Side-chain choices in a minibinder for a bacterial nucleotidyltransferase domain protein

The target, a bacterial polymerase beta nucleotidyltransferase domain-containing protein: MRFNKIIKNLIDSLGPYNPERIYLFGSWVRDEQDDTSDIDIVLIKETNNSFFERLKEVVPYIAGINRGIDILIYTPQEFKKMLKEGNAFAEMVQDEGVIIYEKKRGRGKKMVSSSAL

The starting minibinder, 70 residues long: QNYTKEEREKIKAILFGMKMENGDIFGIELTDEILRQAISFVEDVAKIEGLRELAEKVKAKLEKELKKLN

Predicted structure:
């Protein structure tokens, strides 16, 4: 109940930032969270902005969420490369994380992007 | 510039997440370019009310890592 409401609000707030995919990981995925637990996410976004410019850009979209948010933002190419090279963090996110949002690719089509089961 | 209190708390959390264990920042490769971008970001954050002390600590850590590469 509480988990779904906070995560849903986060997804809705991040919608205008136009991510490709959002992973949730850490305590919230392991069901170990309490009222003080940070929300751990990896956000995949098509962008030419530098890693740190993305962090500055995203702040307004997460500011309204009443929780600490640990967010990292990679391009699809960056995340794919990390996985290919055996990066332990990327592997943990892929293996233990939950995709809470994924953009559907389709020219001119409207698809429900938050239907992840 | 004119960040809200809530925005400043999110920026503060980002600074705390900039830990450098085993040479990694945020799970990305530490290149000279990445470290310089991180330092530039932290210098901008240091101008924000209430974040100077933390940003300077993070900056010092990043500069130490940059020295290791040069």
């Amino acid at each position: 109940m509480r988990f779904n409401k906070i995560i849903k609000n986060l997804i809705d707030s991040l919608g205008p930032y136009n991510p490709e995919r959002i992973y949730l990981f850490g305590s919230w995925v392991r069901d170990e969270q309490d009222d003080t637990s940070d929300i751990d996410i990896v956000l995949i976004k098509e962008t030419n902005n530098s890693f740190f410019e993305r962090l500055k850009e995203v702040v307004p979209y997460i500011a309204g969420i009443n929780r600490g948010i640990d967010i990292l933002i990679y391009t699809p190419q960056e995340f794919k490369k990390m996985l290919k090279e055996g990066n332990a963090f990327a592997e943990m996110v892929q293996d233990e994380g939950v995709i809470i949002y994924e953009k559907k690719r389709g020219r001119g089509k409207k698809m429900v992007s938050s239907s992840a089961l | 510039q004119n960040y809200t209190k809530e925005e400043r708390e999110k920026i503060k959390a980002i600074l705390f997440g900039m830990k450098m264990e085993n040479g990694d920042i945020f799970g990305i490769e530490l290149t000279d370019e990445i470290l310089r971008q991180a330092i530039s970001f932290v210098e901008d954050v240091a101008k924000i009310e209430g974040l100077r002390e933390l940003a300077e600590k993070v900056k010092a850590k990043l500069e130490k890592e940059l020295k290791k590469l040069n």

The site includes a helical stretch of the target bearing Phe51, Phe52, Leu55, Lys56, Val59 and Ala63, along with nearby loops and strand residues such as Ile69, Leu72 and Tyr74. The binder meets it with its first two helices and the loop between them. All structures and outcomes here are computed predictions, not experimental measurements.

Each step makes one mutation in the parent sequence, meaning the best binder so far. A mutation is carried forward only if it improves on that parent.

Step 1. Ala38, in the binder's second helix, rests against target Phe52. Does isoleucine in place of Ala38 improve or worsen binding?

Prediction: It worsens modelled binding. The variant has no reliable placement on the target, perhaps because a branched side chain needs more room than Phe52 leaves.

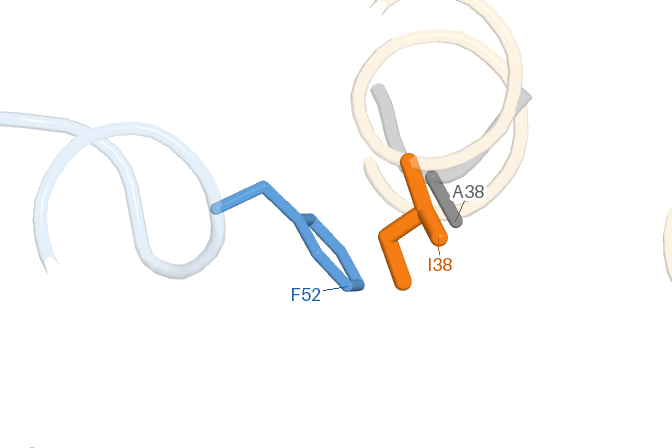
Isoleucine (orange) in place of Ala38 (gray) beside target Phe52 (blue), with the variant laid onto the parent's pose. Here and below, any dashes link polar atoms that lie close in one sampled model; the text follows the consensus of the predictions, so the two can differ.

Step 2. Binder Ile48 lies in a loop and makes no steady target contact. How does affinity change with lysine in place of Ile48?

Prediction: Computed affinity falls, and the binder's position becomes uncertain. The contacts do not explain this loss.

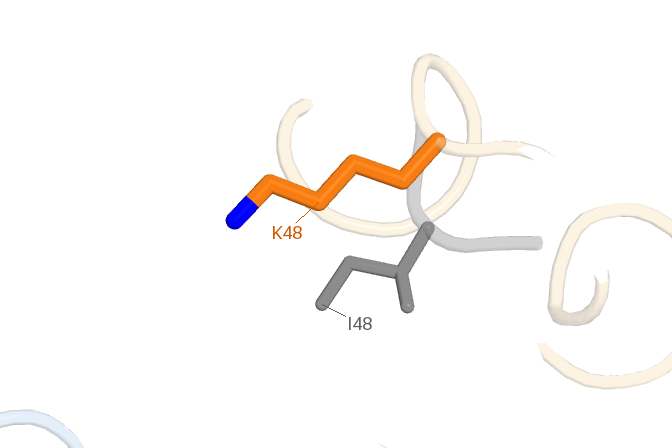
Lysine in place of Ile48, with no target residue near enough to draw.

Step 3. Ala13, in the binder's first helix, has no consistent partner on the target. Is the binder improved by arginine in place of Ala13?

Prediction: It appears so. Arg13 lies against target Asp38, Gly68 and Ile69 and forms salt bridges with Asp38 and Asp70. Its long, positive side chain probably helps by reaching an acidic patch that alanine cannot. Arg13 joins the parent sequence.

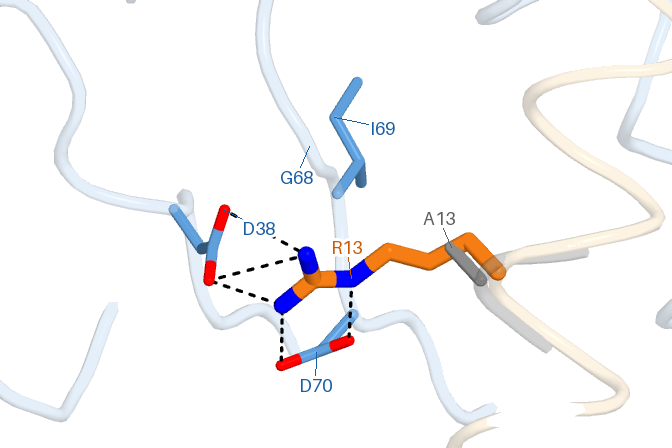
Arginine in place of Ala13, with target Asp38, Gly68, Ile69 and Asp70.

Step 4. Binder Phe26, in the connecting loop, contacts target Leu72 and makes a backbone hydrogen bond to Tyr74. Would leucine in place of Phe26 be an upgrade for binding?

Prediction: No, a predicted downgrade. Leu26 keeps the hydrogen bond but sits against target Phe51 and Phe52 instead of Leu72. The larger aromatic ring may fill this hydrophobic surface better.

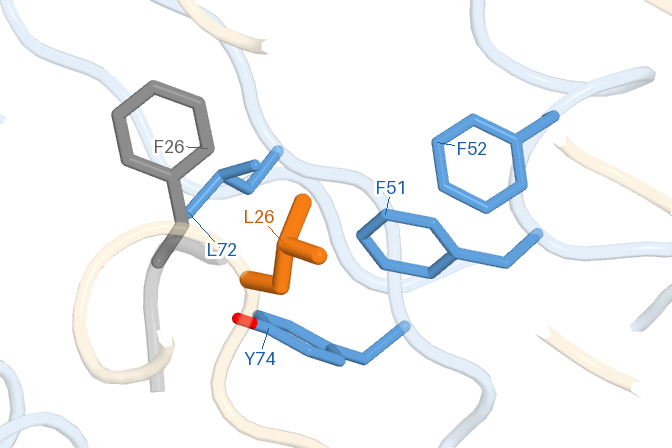
Leucine in place of Phe26, among target Phe51, Phe52, Leu72 and Tyr74.

Step 5. Binder Arg13 pairs with target Asp38 and Asp70 and touches Gly68 and Ile69. Does serine in place of Arg13 improve or worsen binding?

Prediction: It worsens predicted binding, and no dependable pose emerges. Serine is short and uncharged, so it presumably forfeits the salt bridges.

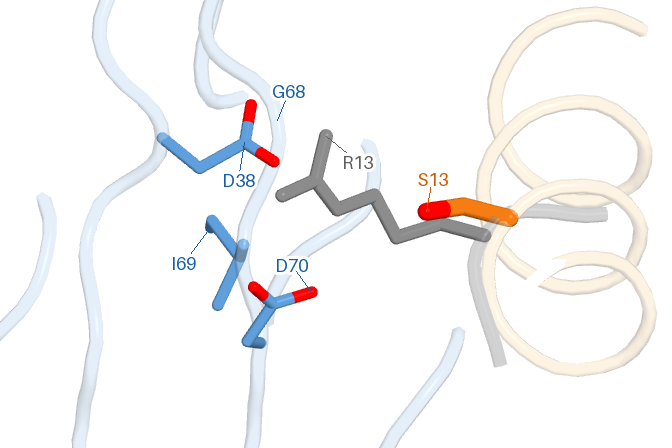
Serine in place of Arg13, with target Asp38, Gly68, Ile69 and Asp70.

Step 6. Binder Arg13 still bridges to the target's aspartates. What happens to affinity with lysine in place of Arg13?

Prediction: Modelled affinity holds steady. Lys13 keeps the salt bridges to target Asp38 and Asp70 while losing touch with Gly68 and Ile69, suggesting that a positive charge with enough reach matters most. The parent retains arginine.

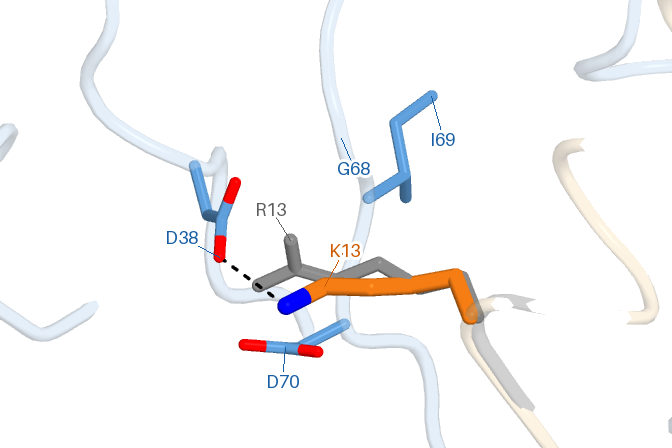
Lysine in place of Arg13, with target Asp38, Gly68, Ile69 and Asp70.

Step 7. Gln37, in the binder's second helix, leans on target Phe52. Is the binder improved by tyrosine in place of Gln37?

Prediction: It appears not; predicted binding worsens sharply. The variant cannot be placed with confidence, possibly because the rigid ring crowds Phe52.

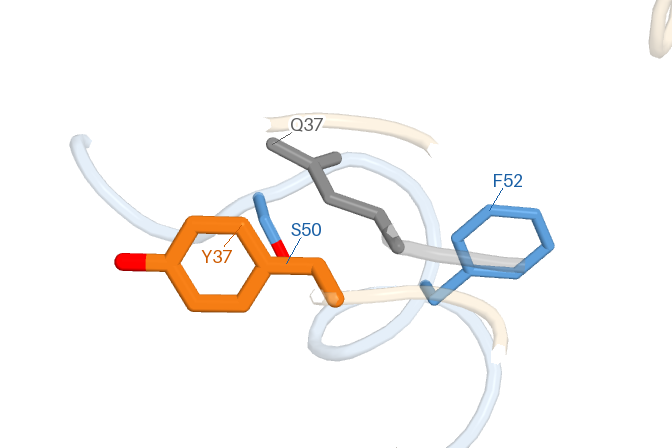
Tyrosine in place of Gln37, near target Ser50 and Phe52.

Step 8. Glu6, in the binder's first helix, touches target Ala63. Suppose leucine goes in place of Glu6. Would that be an upgrade?

Prediction: No, more of a wash. Leu6 also touches Ala63, so this contact seems not to depend on charge.

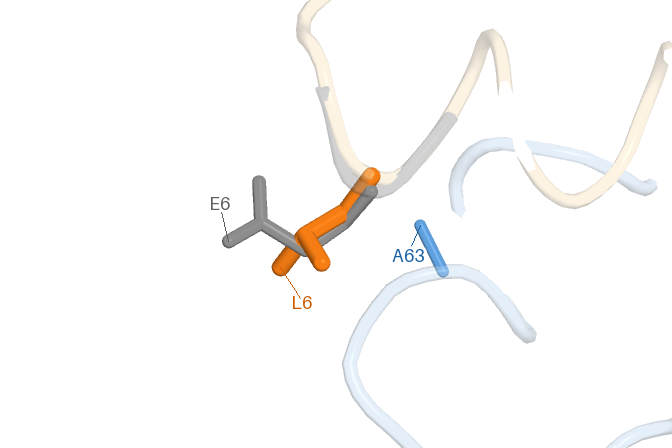
Leucine in place of Glu6, beside target Ala63.

Step 9. Lys10, in the binder's first helix, lies against target Ile62, Ala63 and Ile69 and hydrogen-bonds to the backbone of Ile65 and Arg67. Does phenylalanine in place of Lys10 improve or worsen binding?

Prediction: It greatly worsens computed binding, leaving no trustworthy pose. The ring cannot donate those hydrogen bonds and may be too wide for the space lysine occupies.

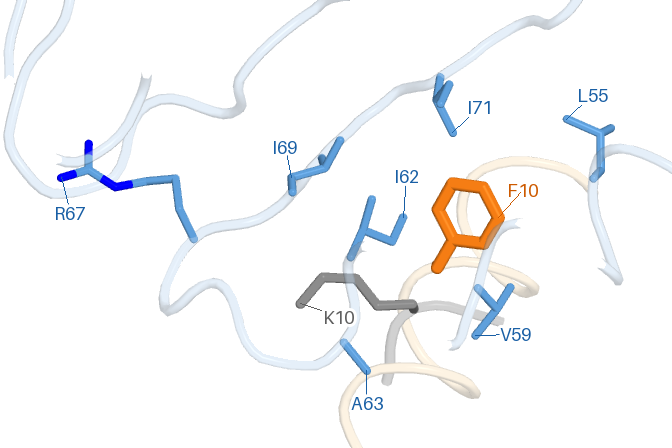
Phenylalanine in place of Lys10, with target residues including Ile62, Ala63, Arg67 and Ile69.

Step 10. Glu7, in the binder's first helix, runs along target Val59, Pro60 and Ala63. How does affinity respond to leucine in place of Glu7?

Prediction: Expected affinity falls steeply, and the binder has no well-defined placement. Although the surface is nonpolar, leucine's forked shape may fit it poorly.

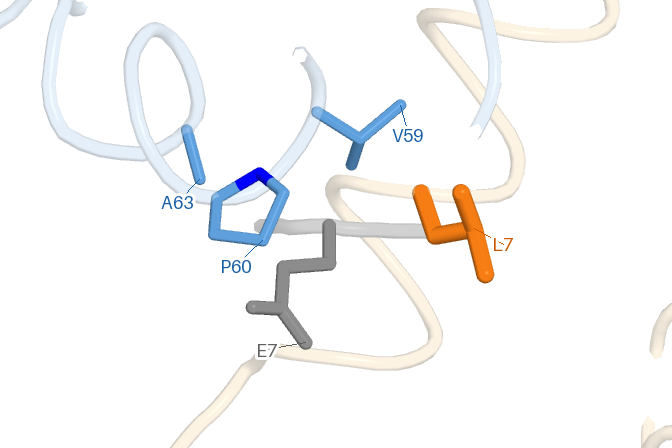
Leucine in place of Glu7, laid onto the parent's pose beside target Val59, Pro60 and Ala63.

Step 11. Binder Gln37 contacts target Phe52. Is the binder improved by glutamate in place of Gln37?

Prediction: It appears not; little changes. Glu37 only grazes target Ser50, Phe51 and Phe52. Its similarity in size to glutamine may explain why it is tolerated where tyrosine is not.

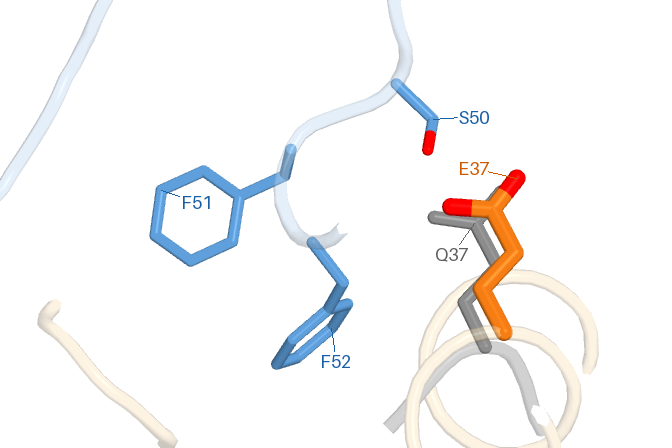
Glutamate in place of Gln37, near target Ser50, Phe51 and Phe52.

Step 12. Binder Lys10 combines nonpolar packing with hydrogen bonds to the backbone of target Ile65 and Arg67. Would alanine in place of Lys10 be an upgrade for binding?

Prediction: No, a modelled downgrade, with no convincing bound arrangement. A methyl group is probably too short to preserve the packing, and it offers no hydrogen bonds.

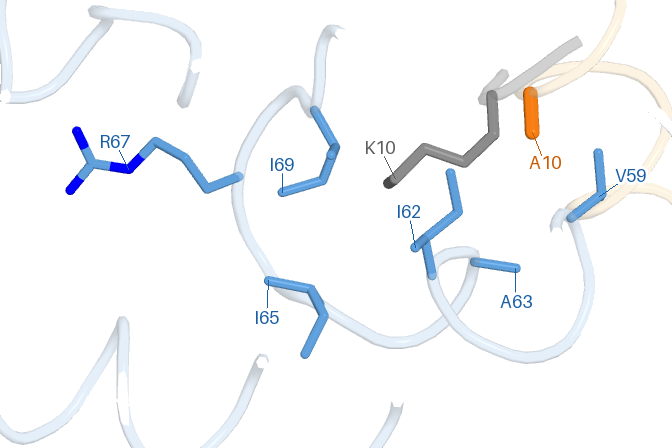
Alanine in place of Lys10, with target residues including Ile62, Ile65, Arg67 and Ile69.

Step 13. Ile28, in the binder's connecting loop, sits against target Phe51 and Tyr74. Does leucine in place of Ile28 improve or worsen binding?

Prediction: It improves predicted binding. Leu28 contacts target Phe51 and Phe52, and binder Ile25 now meets Phe52 too, although binder Gly27 loses its backbone hydrogen bond to target Asn87. Moving the branch point may let the loop settle better against the aromatic rings. Leu28 is carried forward.

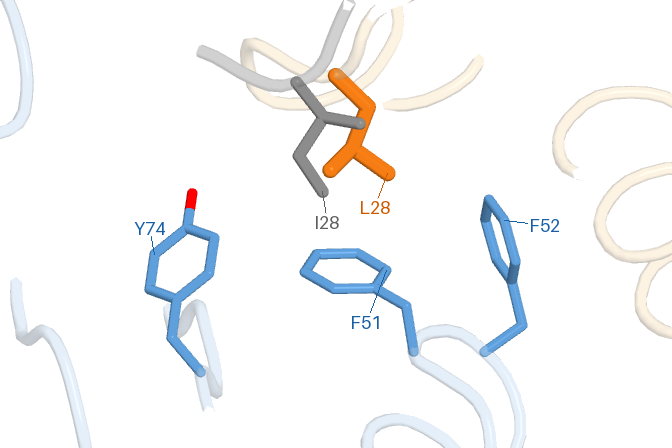
Leucine in place of Ile28, with target Phe51, Phe52 and Tyr74.

Step 14. Binder Glu7 spans target Val59, Pro60 and Ala63. What change in affinity follows from phenylalanine in place of Glu7?

Prediction: Computed affinity drops sharply. Phe7 touches only Val59. Binder Lys10 gains contact with target Val59 but loses its packing against Ile69 and its hydrogen bond to Ile65, so the ring seems to disturb its neighbour as well.

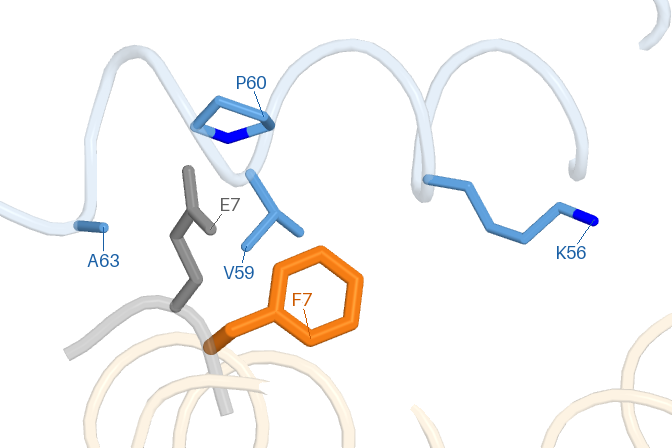
Phenylalanine in place of Glu7, with target Lys56, Val59, Pro60 and Ala63.

Step 15. Binder Lys10 reaches along target Ile62, Ala63 and Ile69 to the backbone of Ile65 and Arg67. Is the binder improved by glutamine in place of Lys10?

Prediction: It appears not; predicted binding stays about level. Gln10 contacts target Val59 and Ile62 and hydrogen-bonds to the backbone of Ile69. Unlike alanine or phenylalanine, another flexible hydrogen-bond donor can apparently stand in for lysine.

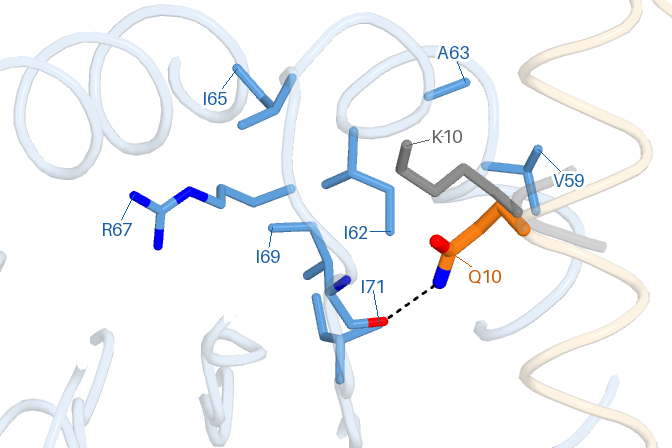
Glutamine in place of Lys10, with target residues including Val59, Ile62, Ile65, Arg67 and Ile69.

Step 16. Binder Glu7 remains against target Val59, Pro60 and Ala63. Suppose methionine goes in place of Glu7. Would that be an upgrade?

Prediction: No, roughly a draw. Met7 keeps the same contacts. Set beside leucine and phenylalanine, this suggests that a slender, flexible shape matters more here than charge.

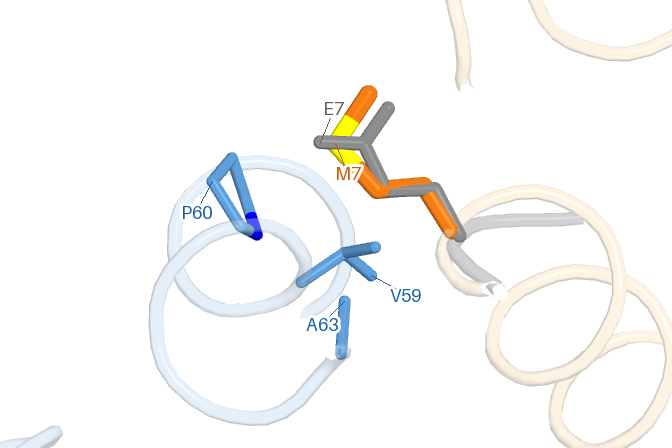
Methionine in place of Glu7, with target Val59, Pro60 and Ala63.

Step 17. Ile11, in the binder's first helix, touches target Val59. Does phenylalanine in place of Ile11 improve or worsen binding?

Prediction: It improves modelled binding. Phe11 reaches target Lys56 as well as Val59, and binder Lys10 also gains contact with Val59. The ring likely covers more of the target helix. Phe11 enters the parent sequence.

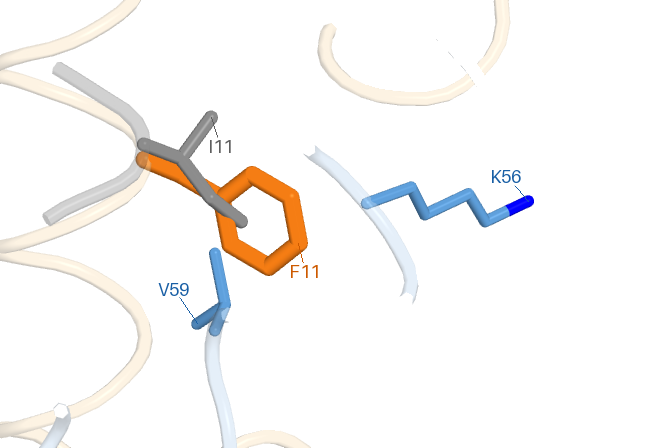
Phenylalanine in place of Ile11, beside target Lys56 and Val59.

Step 18. In a parent now carrying Phe11, Arg13 and Leu28, binder Ala38 still rests on target Phe52. How does affinity change with isoleucine in place of Ala38?

Prediction: Expected affinity falls a long way, and the pose is again uncertain. The intervening mutations apparently make no room for isoleucine.

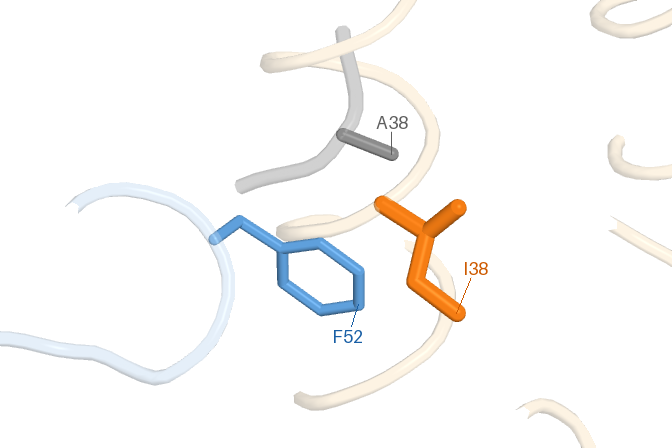
Isoleucine in place of Ala38, beside target Phe52.

Step 19. Asp24, in the binder's connecting loop, has no lasting contact with the target. Would tyrosine in place of Asp24 be an upgrade for binding?

Prediction: Yes, a large predicted upgrade. Tyr24 only brushes target Asn87, which hardly explains the gain. However, binder Gly27 regains its hydrogen bond to Asn87 and binder Leu28 meets target Tyr74, while binder Ile25 and Leu28 leave target Phe52. The benefit may come indirectly, through the loop's shape. Tyr24 is kept.

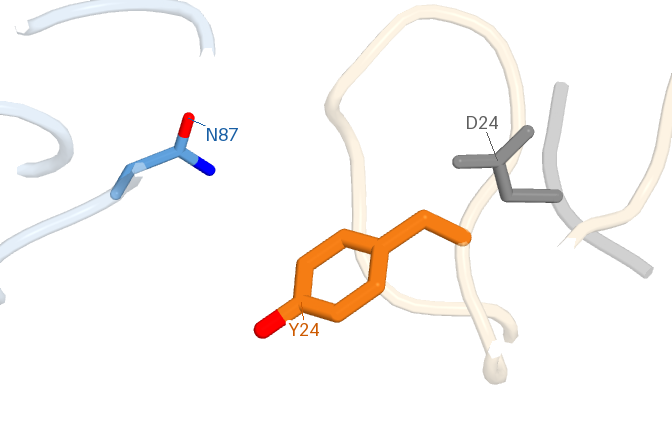
Tyrosine in place of Asp24 near target Asn87, with the earlier binder laid onto the new pose.

The best design overall carries Phe11, Arg13, Tyr24 and Leu28. It ranks far above the start, and its interface is predicted with confidence.

Its sequence: QNYTKEEREKFKRILFGMKMENGYIFGLELTDEILRQAISFVEDVAKIEGLRELAEKVKAKLEKELKKLN

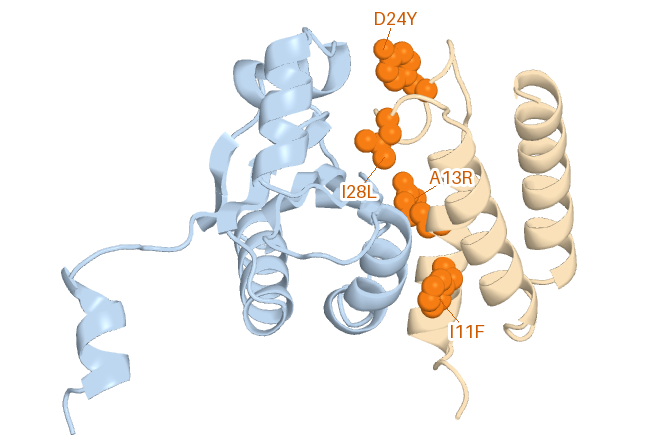
The whole final complex, with the target pale blue, the binder pale orange and side chains that differ from the start as orange spheres.

On the binder's first helix, the predictions favor an aromatic ring at position 11, over target Lys56 and Val59, and arginine or lysine at 13, facing target Asp38 and Asp70. Position 10 suits lysine or glutamine, flexible donors that reach the target backbone, and position 7 suits slender glutamate or methionine. Position 6 accepts either glutamate or leucine.

In the binder's loop, they favor tyrosine at 24, with phenylalanine at 26 and leucine at 28 against the hydrophobic surface around target Phe51 and Tyr74. On the second helix, they favor a small residue at 38 and glutamine or glutamate at 37, near target Phe52. Binder Ile14, Met18 and Phe41 add packing, and binder Asp44 forms a salt bridge with target Lys56, though no step tests these positions.

The changes to avoid in the binder, according to the predictions, are added bulk at 37 or 38, leucine or phenylalanine at 7, alanine or phenylalanine at 10, serine or alanine at 13, leucine at 26 and lysine at 48.